# Side-chain replacements in a nanobody against a UPF0102 protein

A tryptophan, set in a loop between a helix and a strand, is the most distinctive residue of the site examined here. It belongs to the UPF0102 protein EDD72_12213 from Bacillaceae, and the binder is a nanobody. All structures and outcomes are computed, and none comes from an assay.

Target sequence: MTIQRKILGKWGEEKAKEYLLSQGYVLIEENWRTRYGELDLIMLDQGTVVFIEVRTKSNLHYGKAIESIDQRKQHKLLLTAQAFLQSKKWWDRPIRFDMVSLDKIQGVYHIQHVKDIINY

Starting nanobody sequence: QVQLQESGGGLVQPGGSLRLSCAASGSLLGFQLVGWYRQAPGKQRELVAAITLIDGTKYADSVKGRFTISRDNAKNTVYLQMNSLKPEDTAVYYCTARRWSSTDNYWGQGTQVTVSS

Predicted structure:
Amino acid sequence: MTIQRKILGKWGEEKAKEYLLSQGYVLIEENWRTRYGELDLIMLDQGTVVFIEVRTKSNLHYGKAIESIDQRKQHKLLLTAQAFLQSKKWWDRPIRFDMVSLDKIQGVYHIQHVKDIINY
Amino acid sequence: QVQLQESGGGLVQPGGSLRLSCAASGSLLGFQLVGWYRQAPGKQRELVAAITLIDGTKYADSVKGRFTISRDNAKNTVYLQMNSLKPEDTAVYYCTARRWSSTDNYWGQGTQVTVSS
């Protein structure tokens, strides 16, 4: 992972956090890691624990940041989210998985928030 | 629509053992939490045991050390091994599962466990 890609990823996570705070979400945790994987943002939406995957794309020609998550990545997200919930002893909280993408279009980044991205 | 089918209930003497099974019609990976509840006559339904995708477990205090929950993802089946059974364990046992993106639980029809001397 190049330094530029790491900086863009961290910038995207900060922008997604700022956006969701402005929408009334409450921050629980950032960059939470386990042996199963990492969760970018964990926030509260009126009682629902929301696990947010953040994607950033700088060139529209090669695709948008908002793409479906493959099954392997979905599995890792589920395992990591379960580890988080167990660490808080949260057995009965409603949960949701969302994506926030930042796509560069004509030199400007656009934020798109997609709810319920994991469909089991 | 996911269906849960319990089996393995019956009549057993105190101190005996039973193994309950719950077969799911779909993948257990689609559920955040699967487990067993029970309801005795005249009592409220209570949690017996639950197991997570990463094999975290939770047990009611009354069954700790005697009951063991497990799952087999290849068979989409959850098990409850019940040892050292007591008359107080007499109840209808229900399999339950909760999806990741829903607050709704799926429930089986229940299986009767009767512990009687």
């Amino acid at each position: 992972m190049t330094i530029q890609r790491k900086i863009l990823g961290k910038w995207g996570e900060e922008k997604a956090k700022e956006y969701l705070l402005s929408q009334g979400y409450v921050l629980i945790e950032e960059n939470w890691r386990t042996r199963y994987g990492e969760l970018d943002l964990i926030m509260l939406d009126q009682g629902t624990v929301v696990f947010i995957e953040v994607r950033t794309k700088s060139n529209l020609h090669y695709g948008k940041a908002i793409e479906s998550i493959d099954q392997r990545k979905q599995h890792k997200l589920l395992l990591t989210a379960q580890a988080f919930l167990q660490s808080k002893k949260w057995w009965d909280r409603p949960i949701r998985f969302d994506m926030v993408s930042l796509d560069k279009i004509q030199g400007v980044y656009h934020i798109q928030h997609v709810k319920d991205i994991i469909n089991y | 629509q996911v269906q849960l089918q319990e089996s393995g209930g019956g009549l057993v003497q105190p101190g005996g053992s039973l193994r309950l099974s719950c077969a799911a019609s779909g993948s257990l990976l689609g559920f955040q939490l699967v487990g067993w509840y029970r309801q005795a006559p005249g009592k409220q339904r209570e949690l017996v045991a639950a197991i997570t995708l990463i094999d975290g477990t939770k047990y009611a205090d009354s069954v700790k050390g005697r009951f063991t929950i497990s799952r087999d993802n290849a068979k989409n089946t959850v098990y409850l091994q019940m040892n050292s059974l007591k008359p107080e364990d007499t109840a209808v046992y229900y399999c339950t599962a909760r999806r990741w993106s829903s607050t709704d639980n799926y429930w089986g029809q229940g299986t009767q466990v009767t512990v009687s001397s």

Numbering is sequential along each chain and follows no antibody scheme. The site comprises the target's helix around Gln82, the loop bearing Trp91, the strand containing Ile95 and the C-terminal tail. Every replacement is in the nanobody, and each mutant is built on and compared with the working design, the best so far.

## T52I + S101T

Thr52 in CDR2 lies against target Gln82, Gln86 and Trp91 and hydrogen-bonds to Gln86, while Ser101 in CDR3 grazes target Ile95, Asp116 and Ile118. According to the prediction, the mutant binds far worse than the working design. No reliable pose emerges. Isoleucine lacks the hydroxyl of threonine, but either replacement could be responsible.

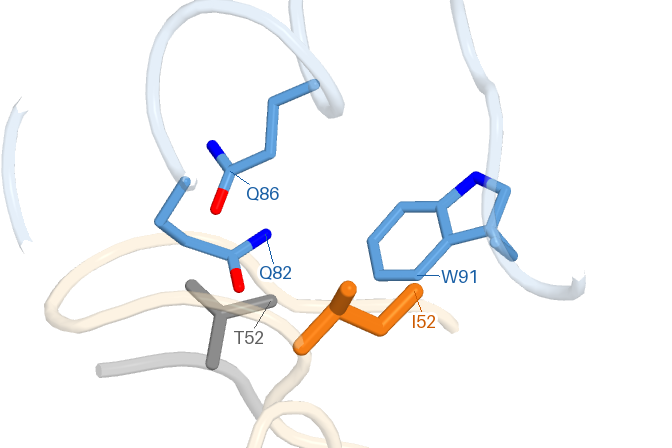
T52I is overlaid on the earlier design's pose beside target Gln82, Gln86 and Trp91, with the old side chain gray, the new one orange and target residues blue. The close-ups each come from a single predicted structure, whose polar contacts are dashed; the text goes by what most predictions agree on, which may be fewer bonds.

## V34L + D104S

Neither Val34 in CDR1 nor Asp104 in CDR3 touches the target consistently. Modelled recognition is about equal to that of the working design, which is retained. The new residues also make no lasting contact, which probably explains the indifference.

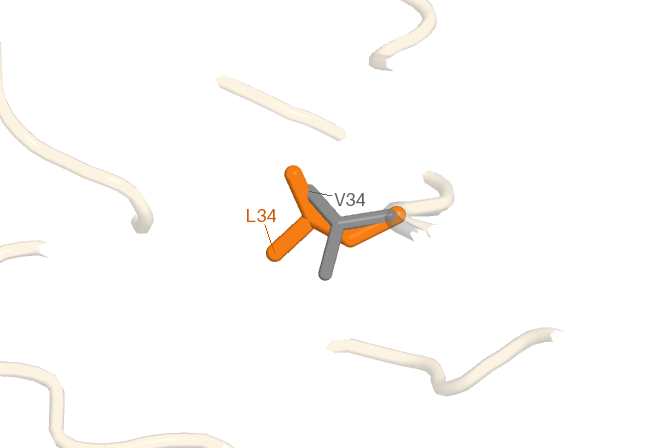
V34L is shown with no target residue near enough to draw.

## T52A + K58R

Thr52 meets target Gln82, Gln86 and Trp91, and Lys58 in CDR2 also leans on Trp91. The computed reading is a large loss in affinity, with no dependable pose. Alanine removes a hydrogen bond and some packing, while the broader head of arginine may fit the tryptophan poorly.

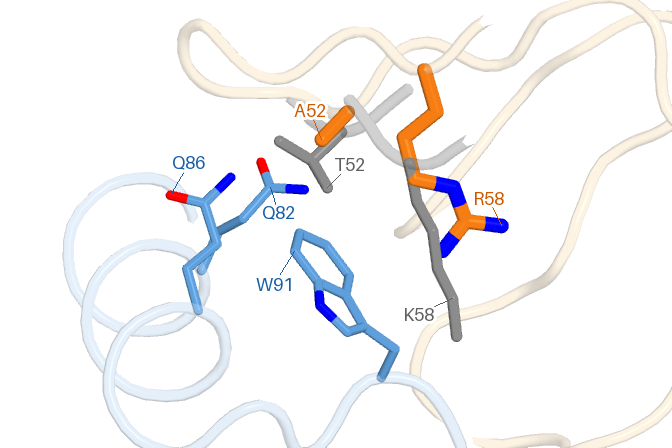
T52A + K58R is shown with target Gln82, Gln86 and Trp91.

## G56D + R98Y + R99Q

Gly56 in CDR2 brushes target Gln86. In CDR3, Arg98 forms a salt bridge with target Asp92 and bonds to the Trp91 backbone, and Arg99 bonds to the backbone of target Tyr120. Predicted binding is far worse, and the complex cannot be placed with confidence. Removing both arginines while adding an acid plausibly spoils the charge pairing with this site.

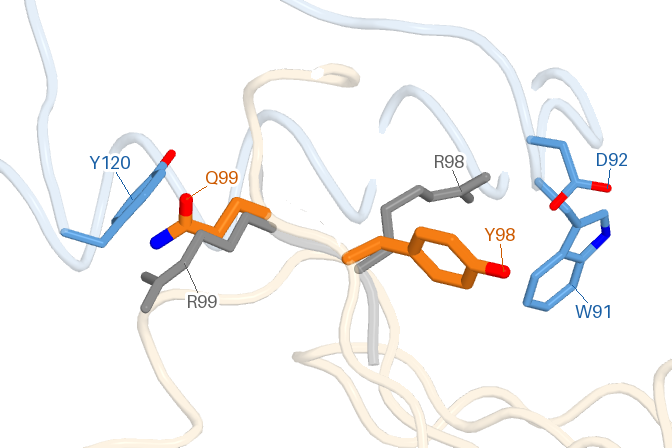
R98Y + R99Q is shown with target Trp91, Asp92 and Tyr120.

## L53Y + I54Q

In CDR2, Leu53 rests on target Leu78 and Leu79, and Ile54 on target Tyr36, Leu79, Gln82, Ala83 and Gln86. Recognition is much poorer in the model, which gives no trustworthy pose. The leucine-rich helix face probably suits aliphatic side chains better than a bulky phenol and a polar amide.

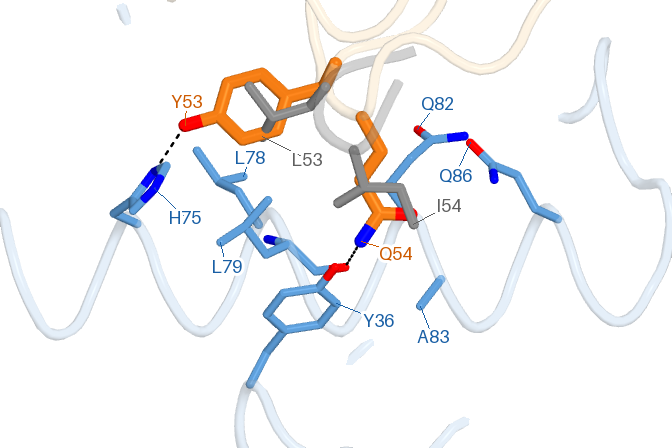
L53Y + I54Q is shown with target residues including Leu78, Leu79 and Gln82.

## L29H + T52I

Leu29 in CDR1 contacts target His75, and Thr52 lies by target Trp91 and Gln82 while bonding to Gln86. The calculation indicates a gain in affinity, and this mutant becomes the working design.

The pose shifts. His29 meets target Tyr120, and Ile52 keeps only Trp91. Nanobody Gln32 now bonds to the backbone of target Arg93 and Ile95, while Leu53 leaves target Leu78 and Leu79 for Ala81, Gln82 and Ile95. The new register may account for the gain. Since T52I also appears in the first mutant, its effect seems to depend on the accompanying replacement.

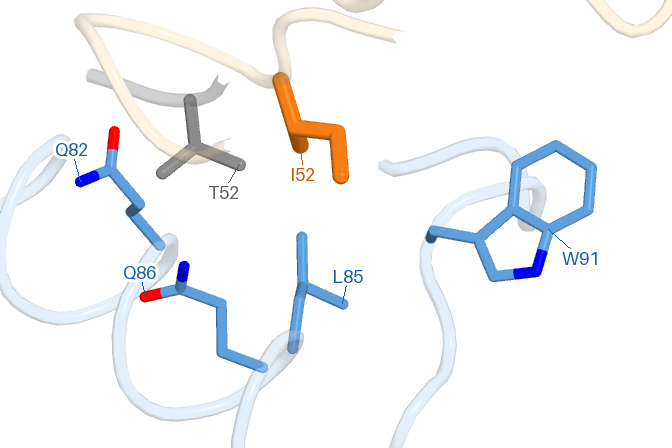
T52I is shown with target Gln82, Leu85, Gln86 and Trp91.

## D55M + S101Q

Asp55 in CDR2 bonds to target Gln82 through both backbone and side chain. Ser101 now pairs backbones with target Ile95, touches Arg96 and bonds to Asp116. The mutant is predicted to bind far worse, and its pose is unresolved. Methionine cannot reproduce the carboxylate's hydrogen bond, and glutamine may be too long beside the strand.

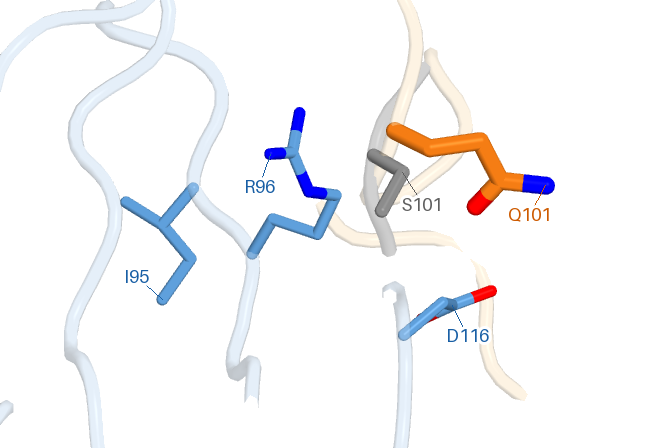
S101Q is shown with target Ile95, Arg96 and Asp116.

## L53Q + K58L

Leu53 sits among target Ala81, Gln82 and Ile95, and Lys58 lies against target Trp91. Computed recognition falls steeply, leaving no credible pose. An amide in this largely nonpolar recess is a likely cost, although the shorter side chain at 58 may contribute.

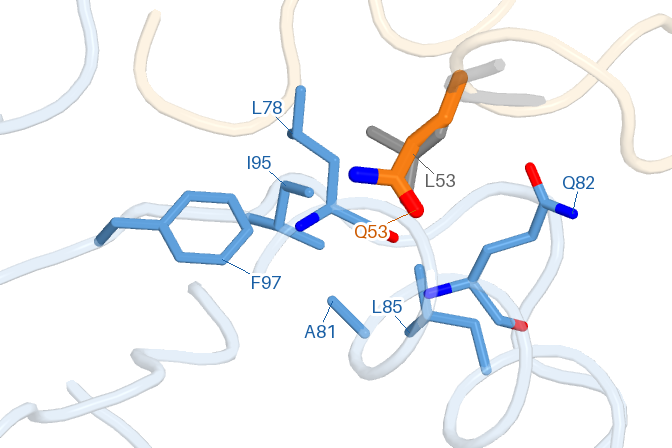
L53Q is overlaid on the earlier design's pose near target Ala81, Gln82 and Ile95.

## L53F + S101K

Leu53 occupies the recess between the target's helix and strand, and Ser101 bonds to target Ile95 and Asp116. The expected result is a large loss in affinity. Phe53 reaches target Leu78, Gln82, Leu85 and Ile95, and Lys101 gains a salt bridge with target Asp116 and a bond to Asn119. However, both Lys101 and nanobody Gln32 lack the earlier bonds to the Ile95 backbone, suggesting that the larger side chains disturb the fit along the strand.

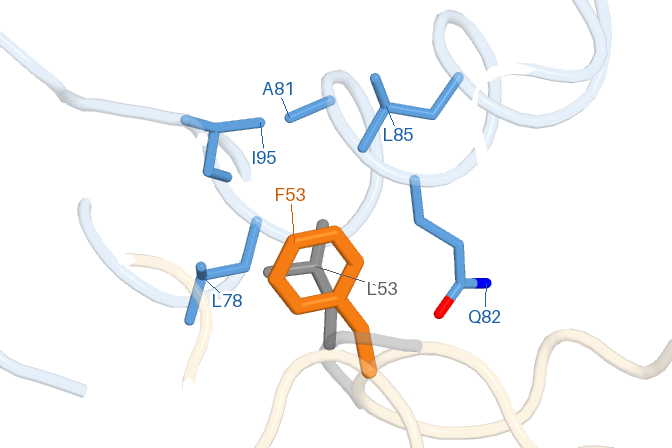
L53F is shown with target Leu78, Ala81, Gln82, Leu85 and Ile95.

## I54V + G56L

Ile54 lies on target His75, Leu78 and Leu79, and the backbones of Ile54 and Gly56 bond to target Gln82. According to the prediction, the mutant binds better, so it becomes the working design.

Val54 preserves the isoleucine's contacts, and Leu56 keeps its backbone bond while covering target Gln82 and Gln86. Nanobody Arg98 regains its salt bridge with target Asp92, though nanobody Tyr37 parts from Trp91. Fuller coverage of the helix may help, but neither replacement is isolated.

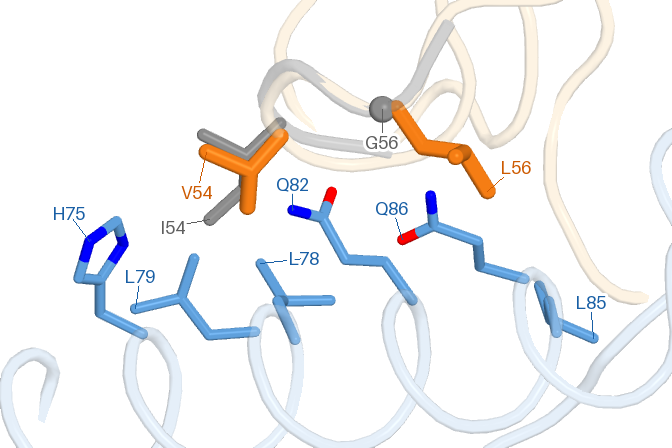
I54V + G56L is shown with target residues including Leu78, Leu79, Gln82 and Gln86.

## H29W + L53F

His29 touches target Tyr120, and Leu53 contacts target Ala81, Gln82 and Ile95. Modelled recognition is far poorer, without a settled pose. Phenylalanine at 53 again accompanies a heavy loss, consistent with crowding, though the large Trp29 could also interfere.

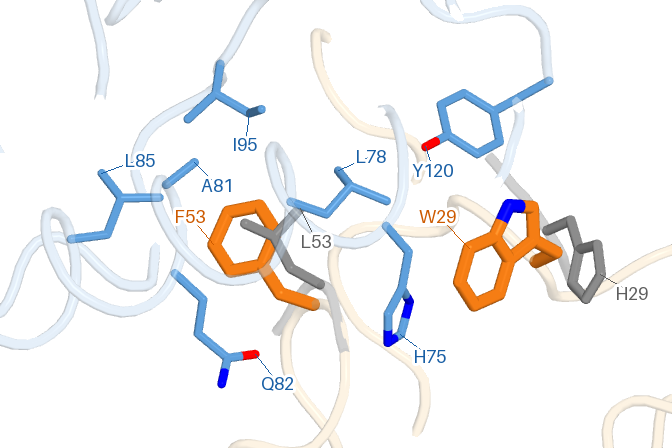
H29W + L53F is shown with target residues including Gln82, Ile95 and Tyr120.

## H29L + Q32F + V54I

His29 meets target Tyr120, and Val54 lies on the target helix. Gln32 in CDR1 touches target Pro94 and Ile95 and bonds to the Arg93 and Ile95 backbone. The computed reading is a loss in affinity.

Leu29 and Ile54 keep their predecessors' contacts. Phe32 settles against target Leu85, Trp91 and Ile95 but cannot supply the amide's bonds. Backbone pairing with target Ile95 also passes from nanobody Ser101 to Trp100. The added packing apparently fails to repay the altered hydrogen bonding.

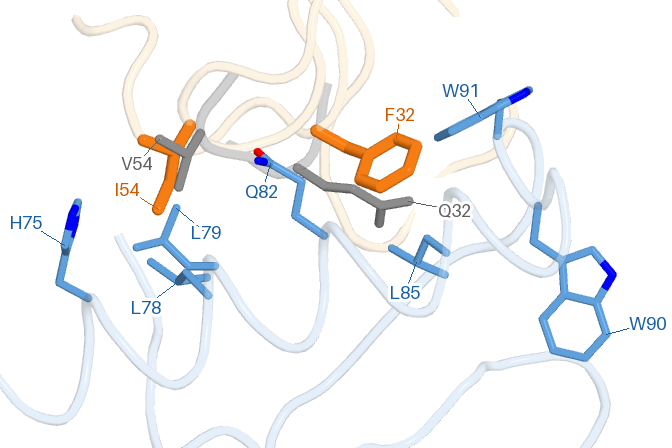
Q32F + V54I is shown with target residues including Leu78, Leu85 and Trp91.

## G30Y + L53D

Gly30 in CDR1 only skims target Tyr120, whereas Leu53 fills the recess beside target Ile95. The mutant is predicted to bind far worse and yields no reliable pose. Burying a carboxylate at 53 is probably costly, and the part played by Tyr30 is unknown.

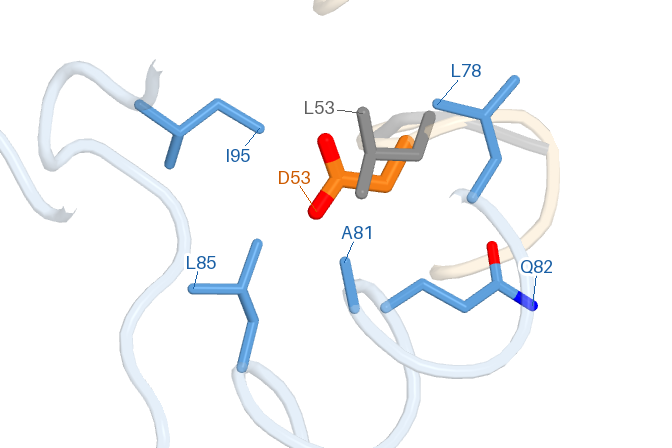
L53D is overlaid on the earlier design's pose near target Ala81, Gln82 and Ile95.

## I52L + L56I

Ile52 contacts target Trp91, and Leu56 covers target Gln82 and Gln86. Despite merely exchanging isomers, the mutant shows far poorer recognition in the model. Both new side chains keep their partners, but residue 56 loses its backbone bond to Gln82. Nanobody Val54 trades target His75 for Gln82, and Ser101 no longer pairs with target Ile95. Branching may matter here, although these changes hardly explain so large a loss.

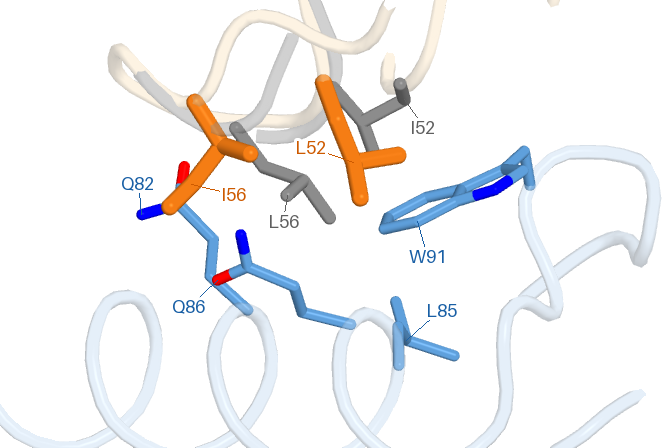
I52L + L56I is shown with target Gln82, Leu85, Gln86 and Trp91.

## L33Q + I52N

Leu33 in CDR1 and Ile52 both press against target Trp91. The calculation points to a large drop in affinity, and no pose is well supported. Amides probably make a poorer cover for the indole ring than hydrocarbon side chains do.

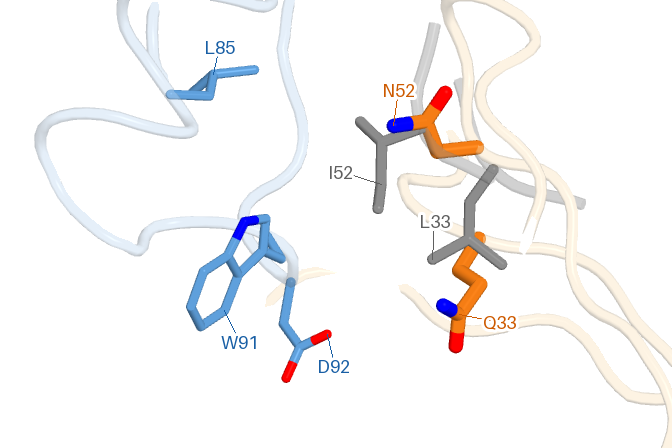
L33Q + I52N is shown with target Leu85, Trp91 and Asp92.

## G30D + L53G + S102G

Gly30 and CDR3 residue Ser102 lightly touch target Tyr120 and Pro94, respectively, while Leu53 lies in the recess. Predicted binding is far worse, with the placement uncertain. Glycine at 53 would leave the recess empty, and the added glycines may loosen their loops.

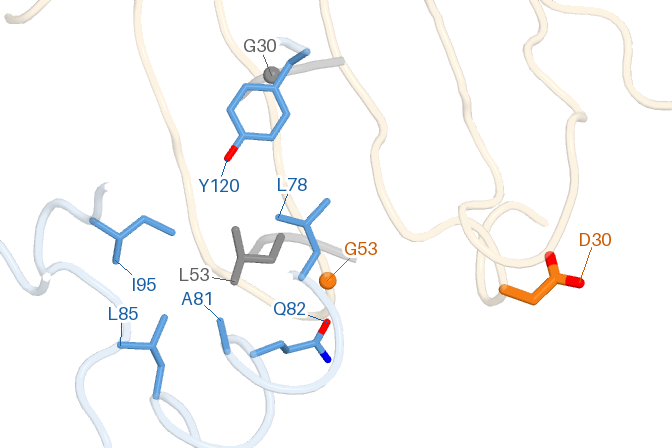
G30D + L53G is shown with target residues including Ala81, Ile95 and Tyr120.

## G30N + W100M + S102V

Gly30 and Ser102 make only glancing contacts. Trp100 in CDR3 lies against target Leu78, Ile95 and Tyr120 and bonds to the Ile118 backbone. Modelled recognition improves, and the mutant becomes the working design.

Asn30 bonds to target Gln74, Met100 lies on target Ile95 and Phe97, and Val102 remains marginal at Pro94. The new hydrogen bond and a flexible nonpolar chain against the strand are both plausible contributors.

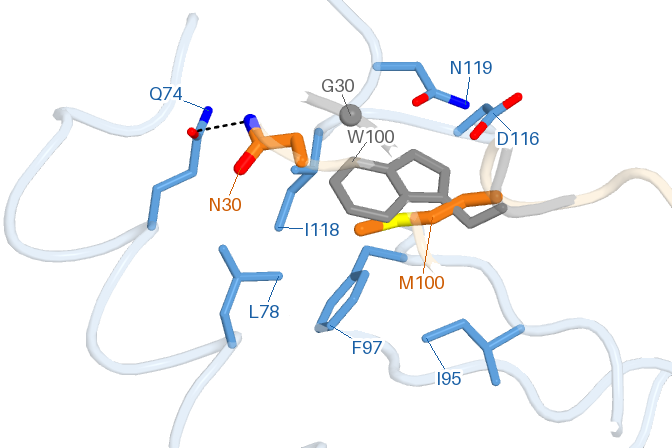
G30N + W100M is shown with target residues including Gln74, Ile95 and Phe97.

## L53Q + L56Q

Leu53 contacts target Ala81, Gln82 and Ile95, and Leu56 covers target Gln82 and Gln86. The expected outcome is a large loss in affinity, with no convincing pose. Nonpolar packing seems to serve this helix better than additional amides, even beside its glutamines.

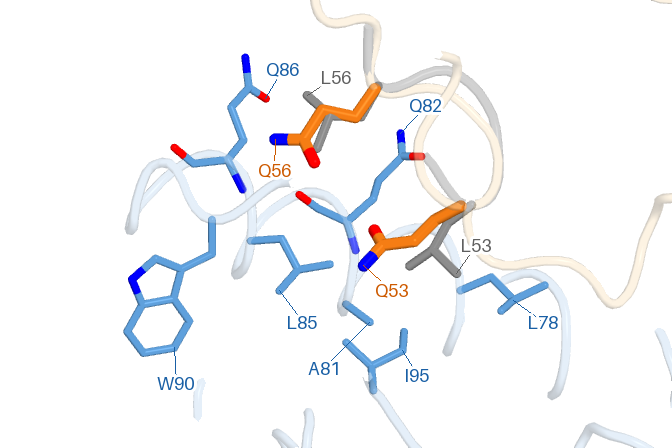
L53Q + L56Q is overlaid on the earlier design's pose near target Gln82, Gln86 and Ile95.

## What the predictions favor

The best design carries L29H + G30N + T52I + I54V + G56L + W100M + S102V. It has a confidently modelled interface and is predicted to bind far better than the starting nanobody.

Final sequence: QVQLQESGGGLVQPGGSLRLSCAASGSLHNFQLVGWYRQAPGKQRELVAAIILVDLTKYADSVKGRFTISRDNAKNTVYLQMNSLKPEDTAVYYCTARRMSVTDNYWGQGTQVTVSS

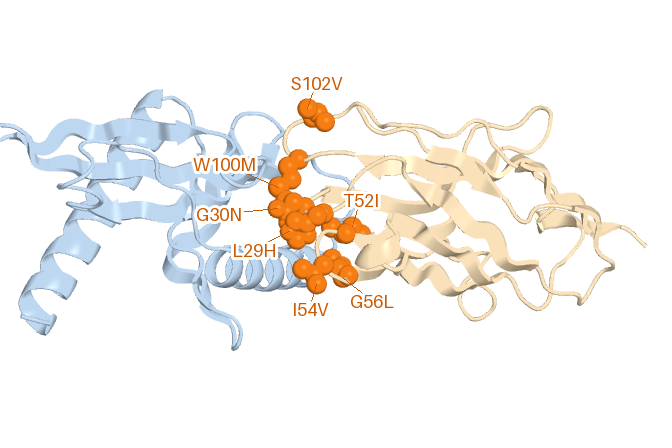
The final complex shows the target in pale blue, the nanobody in pale orange and side chains that differ from the start as orange spheres.

The predictions favor aliphatic packing held in register by hydrogen bonds, although no replacement is tested alone. Target Trp91 is covered by nanobody Leu33, framework Leu47, Ile52 and Lys58. The target helix takes Val54 and Leu56, while Met100 lies on the strand. Between helix and strand, leucine appears best at nanobody position 53, since every mutant with an aromatic, polar, acidic or glycine residue there fares far worse.

Polar side chains are favored where they have a definite partner. Nanobody Gln32 bonds to the target backbone at Arg93 and Ile95, Asp55 to target Gln82, and Asn30 to target Gln74. Nanobody Arg98 pairs with target Asp92, and the small Ser101 bonds to target Ile95 and Asp116.

The predictions argue against amides in place of the nonpolar cover on target Trp91 or the helix, larger side chains at nanobody positions 53 and 101, and loss of the charge at 98. Even an exchange of isomers at 52 and 56 is disfavored, as is extra packing gained at the expense of hydrogen bonds to the target's backbone.